The nanobody in this run covers a patch on a thioredoxin family protein from Anaerofustis: a short polar helix, the leucine-rich loop after it, and part of the neighbouring β-sheet. Every structure and every effect described here comes from computer prediction, and none is measured.

The target: MKEDLNIIILTTNWCPHCRKMERVLDNLGVKYKNYDIYKNSEITNKYPLLKLPTTYFLKGEEVVFLIKGTKEEKEVKSLIDKYFV

The starting nanobody: QVKLQQSGGGLVQPGGSLRLSCAASESIRSVLALGWYRQAPGNQRELVATINNDGDTDYADSVKGRFTISRDNAKNTVYLQMNNLEPGDTAVYYCNLFELLRTGRLTTYWGQGTQVTVSS

Co-folded model of the target and the binder:
Amino acid sequence: MKEDLNIIILTTNWCPHCRKMERVLDNLGVKYKNYDIYKNSEITNKYPLLKLPTTYFLKGEEVVFLIKGTKEEKEVKSLIDKYFV
Amino acid sequence: QVKLQQSGGGLVQPGGSLRLSCAASESIRSVLALGWYRQAPGNQRELVATINNDGDTDYADSVKGRFTISRDNAKNTVYLQMNNLEPGDTAVYYCNLFELLRTGRLTTYWGQGTQVTVSS
Repeated sequence: MKEDLNIIILTTNWCPHCRKMERVLDNLGVKYKNYDIYKNSEITNKYPLLKLPTTYFLKGEEVVFLIKGTKEEKEVKSLIDKYFV
Repeated sequence: QVKLQQSGGGLVQPGGSLRLSCAASESIRSVLALGWYRQAPGNQRELVATINNDGDTDYADSVKGRFTISRDNAKNTVYLQMNNLEPGDTAVYYCNLFELLRTGRLTTYWGQGTQVTVSS
């Protein structure tokens, strides 16, 4: 039922908070695309880096909500359930 | 329809300093992010520095410790202080501004570009 959920996480290689947020997303079983902002710098022309990491939760190209830095697994699940069918 | 007007570039010797300015035609208090990018001939435009609404900043590794992004909300202006400039910093520098609309649409506005040249 969450087929219209697109998740993009902006990260770098040496980012402990990025790894923590990736683990949160992995534990929730959601699909996401990881963009290393130095290997794929053009992504920041479209989706700005706000903090390391920055996670965008999208329907199509529209941002439904975003998370700057890390957030606990239960909080992320609650946000997904609130804004995605 | 935010317009961004850039100033402050020029020619400088290695080791020198420049301060770039980018003035917005509207308030920047609630924008999602402000940033500086640069593009040398034949290269892709690359992220240099960002500052978000909470004042969090991030920098490309190549400029960390030498460049500082800052904002003055009263003047609707974002700055890039560039110290200890190197020939590799030679590029056209662009500021940008991201708005997140209530609909979820991200809109970006770009300044006109400012040449920075670090002569050997």

Residues are numbered sequentially along each chain, without an antibody numbering scheme. Each round changes the parent sequence, meaning the best nanobody so far.

What happens when Thr50→Asp in CDR2 is paired with Leu106→Arg in CDR3? Thr50 hydrogen-bonds to the backbone of target Leu49, and Leu106 rests against target Tyr47, Pro48 and Val63. Computed binding goes down sharply, and no reliable complex is predicted. Both changes put charge beside nonpolar groups, so either could be responsible.

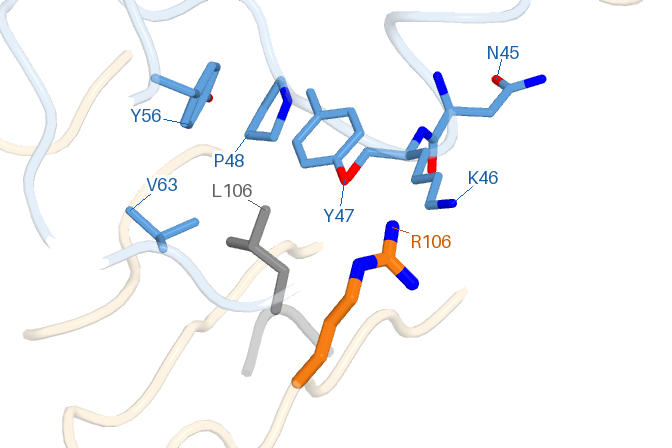
Leu106→Arg overlaid on the parent's pose near target Tyr47, Pro48 and Val63, with the old side chain gray, the new one orange and target residues blue. Here and below, any dashes link polar atoms that lie close in one sampled model; a bond that most other predictions lack is treated as absent in the text.

How do Thr50→Ser and Asp54→Asn fare? Thr50 holds the target's Leu49 backbone, while Asp54, also in CDR2, forms a salt bridge with target Lys68. Computed binding goes far down, leaving the pose uncertain. Serine keeps a hydroxyl but lacks threonine's methyl group, and asparagine lacks the charge; either loss might matter.

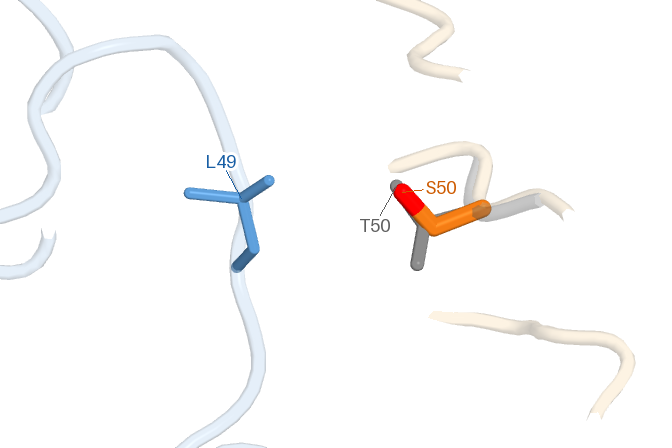
Thr50→Ser overlaid on the parent's pose beside target Leu49.

What about Phe98→Ile with Leu106→Arg? In CDR3, Phe98 lies against target Asn45, Lys46 and Pro48, and Leu106 shares that proline. Down goes computed binding, by a wide margin and with no trustworthy pose. Arginine at 106 is a recurring suspect, but losing the aromatic ring could also cost packing.

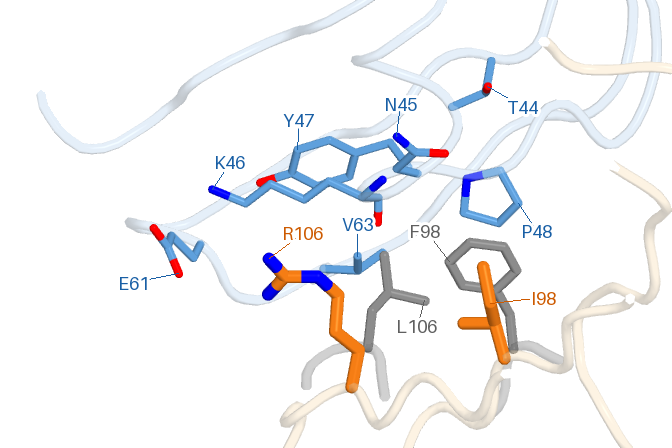
Phe98→Ile and Leu106→Arg overlaid on the parent's pose near target Lys46, Pro48 and Val63.

Where does Tyr59→Asp lead? This CDR2 tyrosine only grazes target Tyr38. Computed binding holds about level, and the parent sequence stays. The aspartate finds no lasting partner, which suggests that the ring contributes little here.

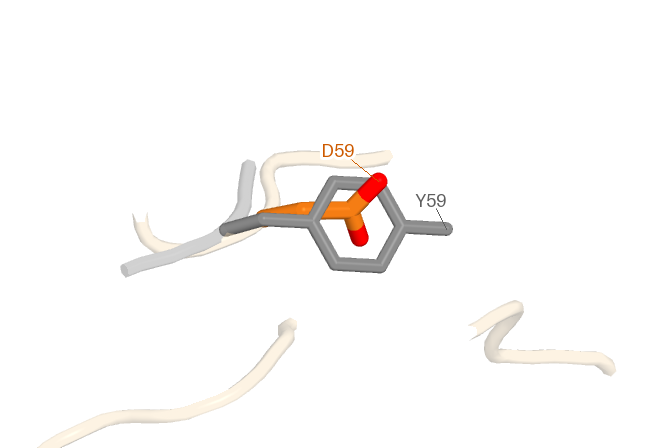
Tyr59→Asp, with no target residue near enough to draw.

What comes of Thr103→Ser and Thr108→Asn in CDR3? These threonines brush target Glu62 and Asn45, respectively. Computed binding goes up, and both changes enter the parent sequence. Ser103 remains marginal, but Asn108 hydrogen-bonds to the backbone of target Asn45, plausibly because its amide reaches farther. Elsewhere, binder Tyr37 gains a hydrogen bond to target Thr44, and binder Leu47 and Asp58 engage target Tyr38. The two changes share the credit.

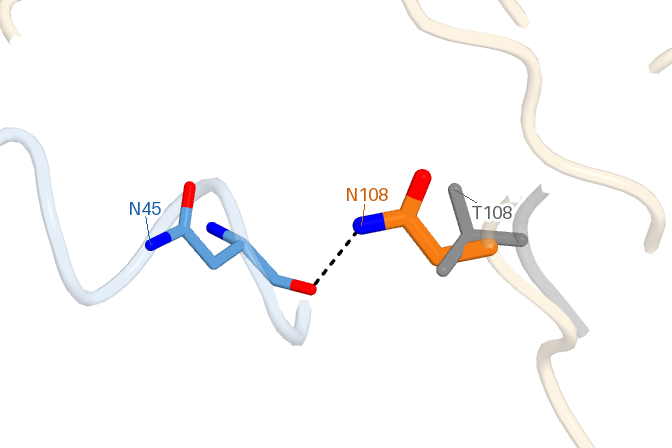
Thr108→Asn beside target Asn45.

How does CDR2 respond to Asn52→Gln, Asp54→Asn and Asp58→Gly? Asn52 nestles against target Leu50 and hydrogen-bonds to its backbone, and Asp54 pairs with target Lys68. Asp58 bonds to target Tyr38 while touching Leu49 and Leu52. Computed binding goes down steeply, with no dependable pose. A longer amide, a lost charge and a missing side chain are all possible causes.

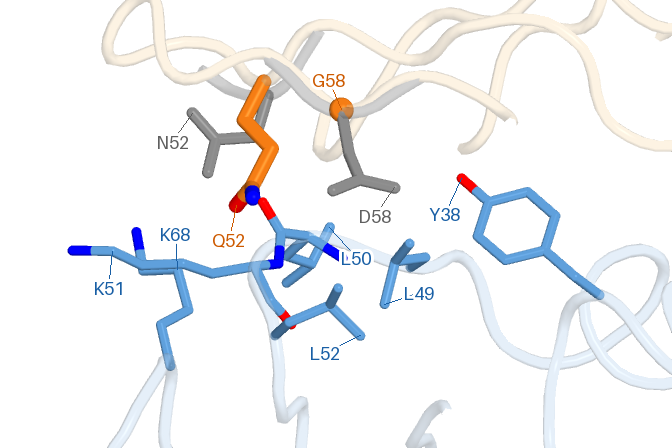
Asn52→Gln and Asp58→Gly overlaid on the parent's pose near target Tyr38, Leu49, Leu50 and Leu52.

What does Asp56→Gly do alone? This CDR2 aspartate leans on target Lys51. It sends computed binding far down, and the nanobody cannot be placed with confidence. Lost contact or a looser loop could explain this, at least in this parent sequence.

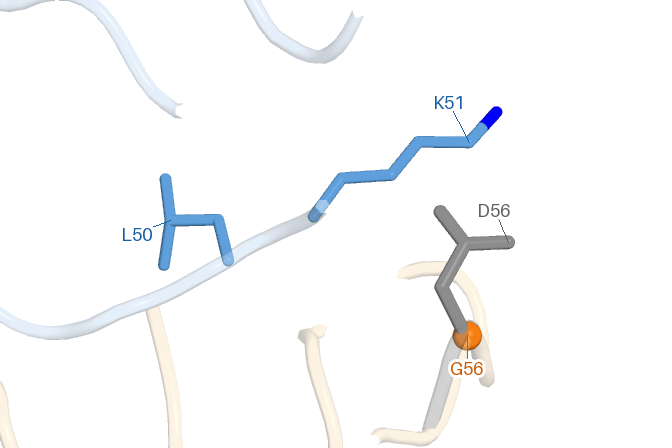
Asp56→Gly overlaid on the parent's pose by target Leu50 and Lys51.

What follows from Tyr59→Trp, Ser103→Lys and Gly104→Asn? Tyr59 now makes a backbone hydrogen bond to target Tyr38, Ser103 skims target Glu62, and Gly104 bonds backbone to backbone with target Val63. Computed binding goes down heavily, and no clear pose emerges. Glycine may allow a CDR3 shape that asparagine disturbs, though the other changes cannot be cleared.

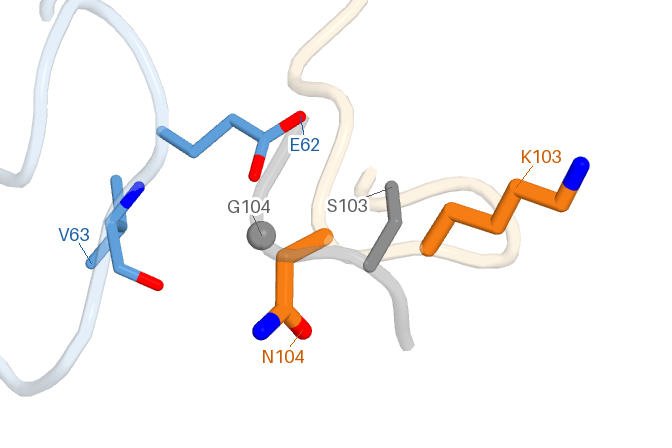
Ser103→Lys and Gly104→Asn overlaid on the parent's pose near target Glu62 and Val63.

And Asp58→Val? The aspartate hydrogen-bonds to target Tyr38 and sits against Leu49 and Leu52. Computed binding goes up, so Val58 is carried forward. Valine touches both leucines and target Lys51, and a nonpolar side chain probably suits this greasy spot better than a charge. Binder Asn53 gains a hydrogen bond to target Lys68. Target Tyr38 trades binder Leu47 and Tyr59 for Asp61, and binder Tyr37 loses its recently gained bond.

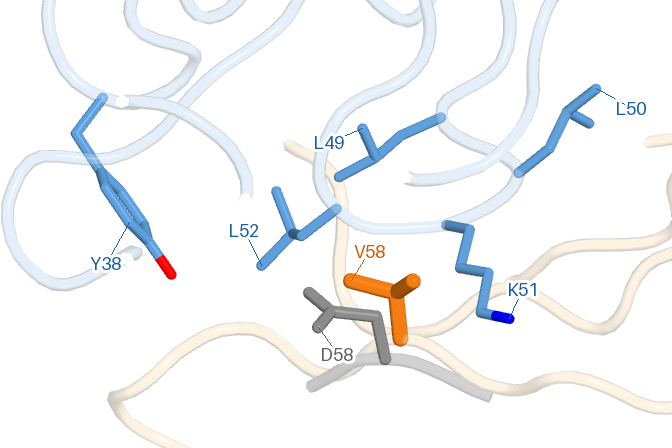
Asp58→Val among target Tyr38, Leu49, Lys51 and Leu52.

What is the effect of Asp54→Tyr, Leu100→Val and Arg105→Gln? Asp54 pairs with target Lys68; in CDR3, Leu100 meets target Val63 and Arg105 just reaches Glu62. Computed binding goes a long way down, without a credible pose. Removing the salt bridge is one likely cost, and shortening the leucine may be another.

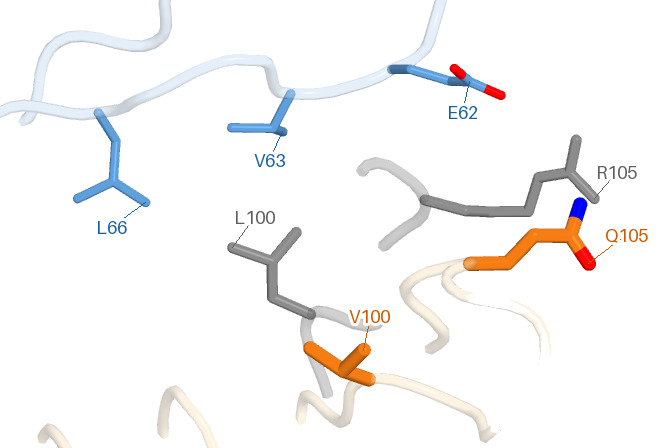
Leu100→Val and Arg105→Gln overlaid on the parent's pose near target Glu62, Val63 and Leu66.

How does Asp56→Gly behave alongside Tyr59→Arg? Asp56 still lies against target Lys51, and Tyr59 is only lightly in touch with Tyr38. Computed binding is essentially unchanged, and neither change is kept. Gly56 has no stable contact, Arg59 stays peripheral, and binder Asn53 lets go of target Lys68. Val58 or Arg59 may cushion the glycine this time, but the contacts do not settle why.

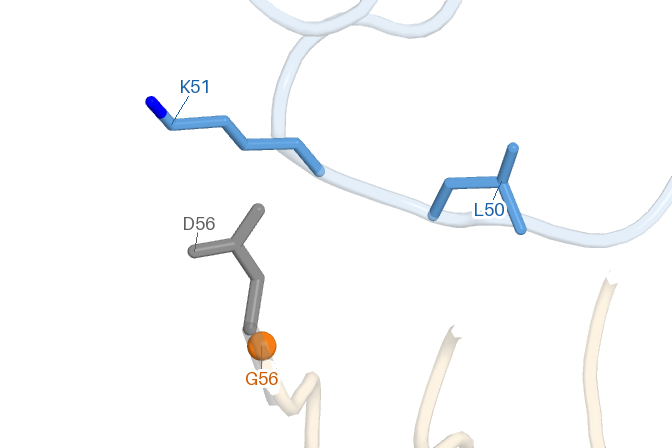
Asp56→Gly beside target Leu50 and Lys51.

What do Ser30→Asn, Asn53→Asp and Leu106→Tyr bring? Ser30 in CDR1 has no regular partner, Asn53 in CDR2 hydrogen-bonds to target Lys68, and Leu106 covers target Tyr47, Pro48 and Val63. Up goes computed binding, and all three join the parent sequence. Asn30 stays unengaged, Asp53 forms a salt bridge with target Lys68, and Tyr106 spreads over target Val63, Phe65 and Leu66. The pose shifts: binder Ala33 replaces Leu32 against target Leu50, and framework Arg45 and Leu47 bond to the target helix. Charge pairing and aromatic packing may both help, though neither is tested alone.

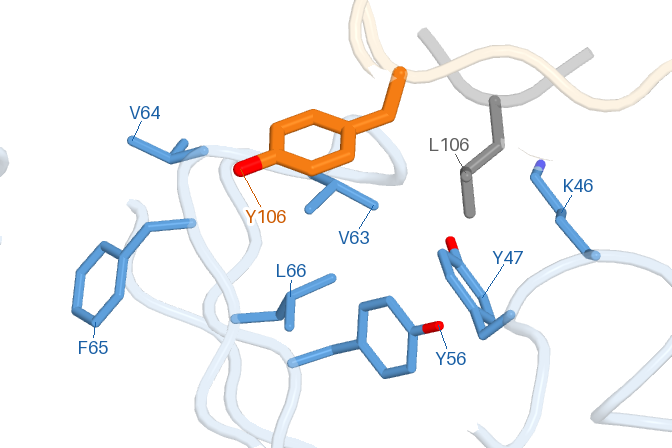
Leu106→Tyr near target Val63, Phe65 and Leu66.

What about Thr50→Met with Asp56→Gln? Thr50 bonds to the target's Leu49 backbone, and Asp56 now has a salt bridge to target Lys51. Computed binding goes down. Met50 contacts target Leu49 and Leu50 without the hydrogen bond, Gln56 touches target Lys51 without the charge pairing, and binder Asn52 loses its packing against Leu50. The added nonpolar contact apparently fails to repay these losses.

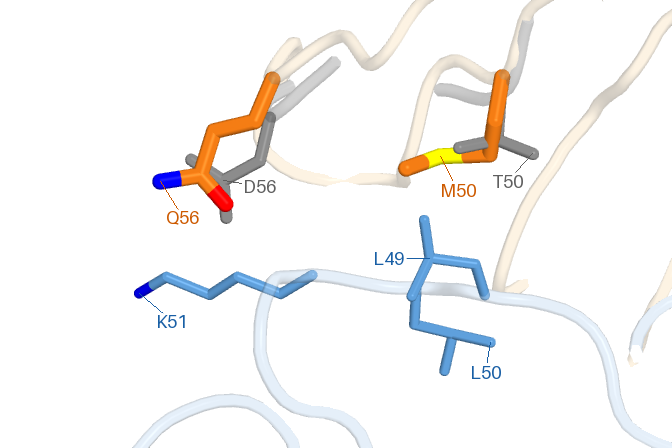
Thr50→Met and Asp56→Gln beside target Leu49, Leu50 and Lys51.

Where do Thr50→Glu, Asp53→Leu and Asn108→Lys take the design? Thr50 grips the target's Leu49 backbone, Asp53 pairs with target Lys68, and Asn108 now bonds to the target's Lys46 backbone beside Pro48. Computed binding goes down drastically, and the pose becomes unreliable. Each change disturbs a polar contact, so the blame cannot be divided.

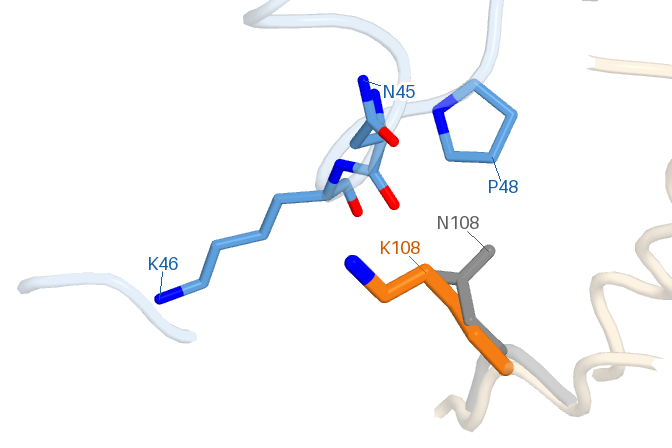
Asn108→Lys overlaid on the parent's pose near target Asn45, Lys46 and Pro48.

How do Asn52→Trp, Asp53→Glu and Asp54→Gln turn out? Asn52 holds target Leu50, and both aspartates pair with target Lys68. Computed binding goes far down, with no convincing complex. All three replacements are larger and may crowd CDR2, while glutamine also gives up a charge.

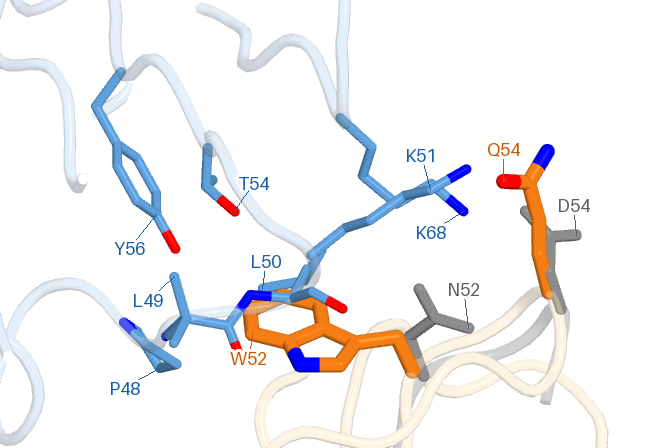
Asn52→Trp and Asp54→Gln overlaid on the parent's pose near target Leu50, Lys51 and Lys68.

What happens with Asn96→Tyr? This CDR3 asparagine makes only glancing contact with target Pro48. Computed binding goes down sharply. The tyrosine does settle against the proline, and binder Tyr37 and Asn108 gain hydrogen bonds, but binder Arg45 loses its bonds to target Asn45 and Tyr37 its packing there. The bulky ring may unseat the framework from the helix.

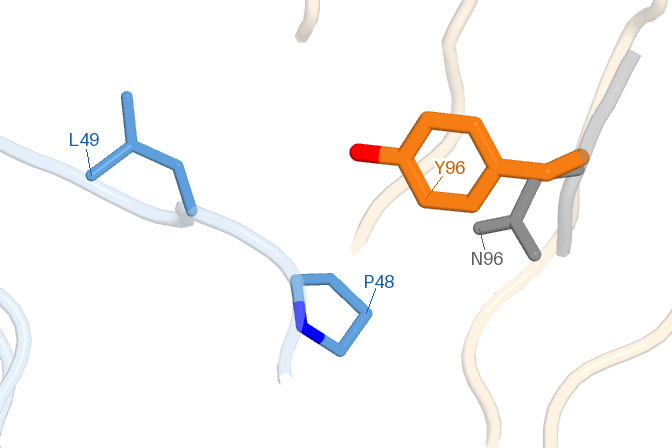
Asn96→Tyr beside target Pro48 and Leu49.

The best design overall carries Ser30→Asn, Asn53→Asp, Asp58→Val, Thr103→Ser, Leu106→Tyr and Thr108→Asn. Its computed binding is far above the start's, and its interface is predicted with confidence.

Its sequence: QVKLQQSGGGLVQPGGSLRLSCAASESIRNVLALGWYRQAPGNQRELVATINDDGDTVYADSVKGRFTISRDNAKNTVYLQMNNLEPGDTAVYYCNLFELLRSGRYTNYWGQGTQVTVSS

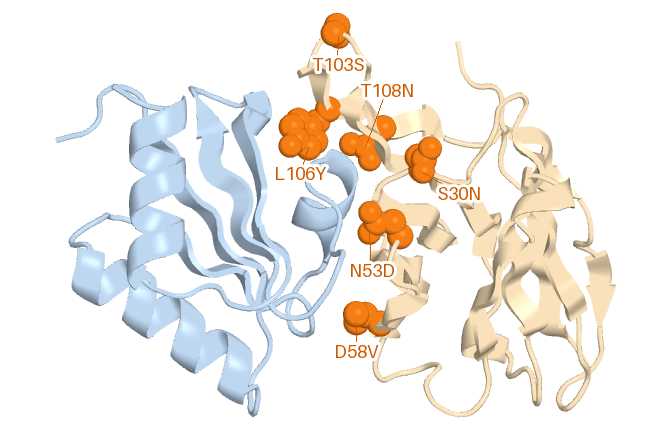
The final complex, with the target pale blue, the binder pale orange and the side chains that differ from the start as orange spheres.

For this target, the predictions favor nonpolar cover on its leucine loop and sheet: valine at binder position 58, the clearest isolated gain, and aromatic rings at 98 and 106. They favor compact polar residues that bond to the loop's exposed backbone, namely binder Thr50, Asn52 and Asn108. Aspartates at 53 and 54 suit target Lys68, while one at 56 suits Lys51 but matters only in some contexts. Framework Tyr37, Gln44, Arg45 and Trp110 hold the target helix, and the side chain at 59 appears fairly free. The predictions argue against tyrosine at 96. From combined changes only, they also caution against arginine at 106, larger residues at 52 and 104, and replacing Thr50 or Asp54.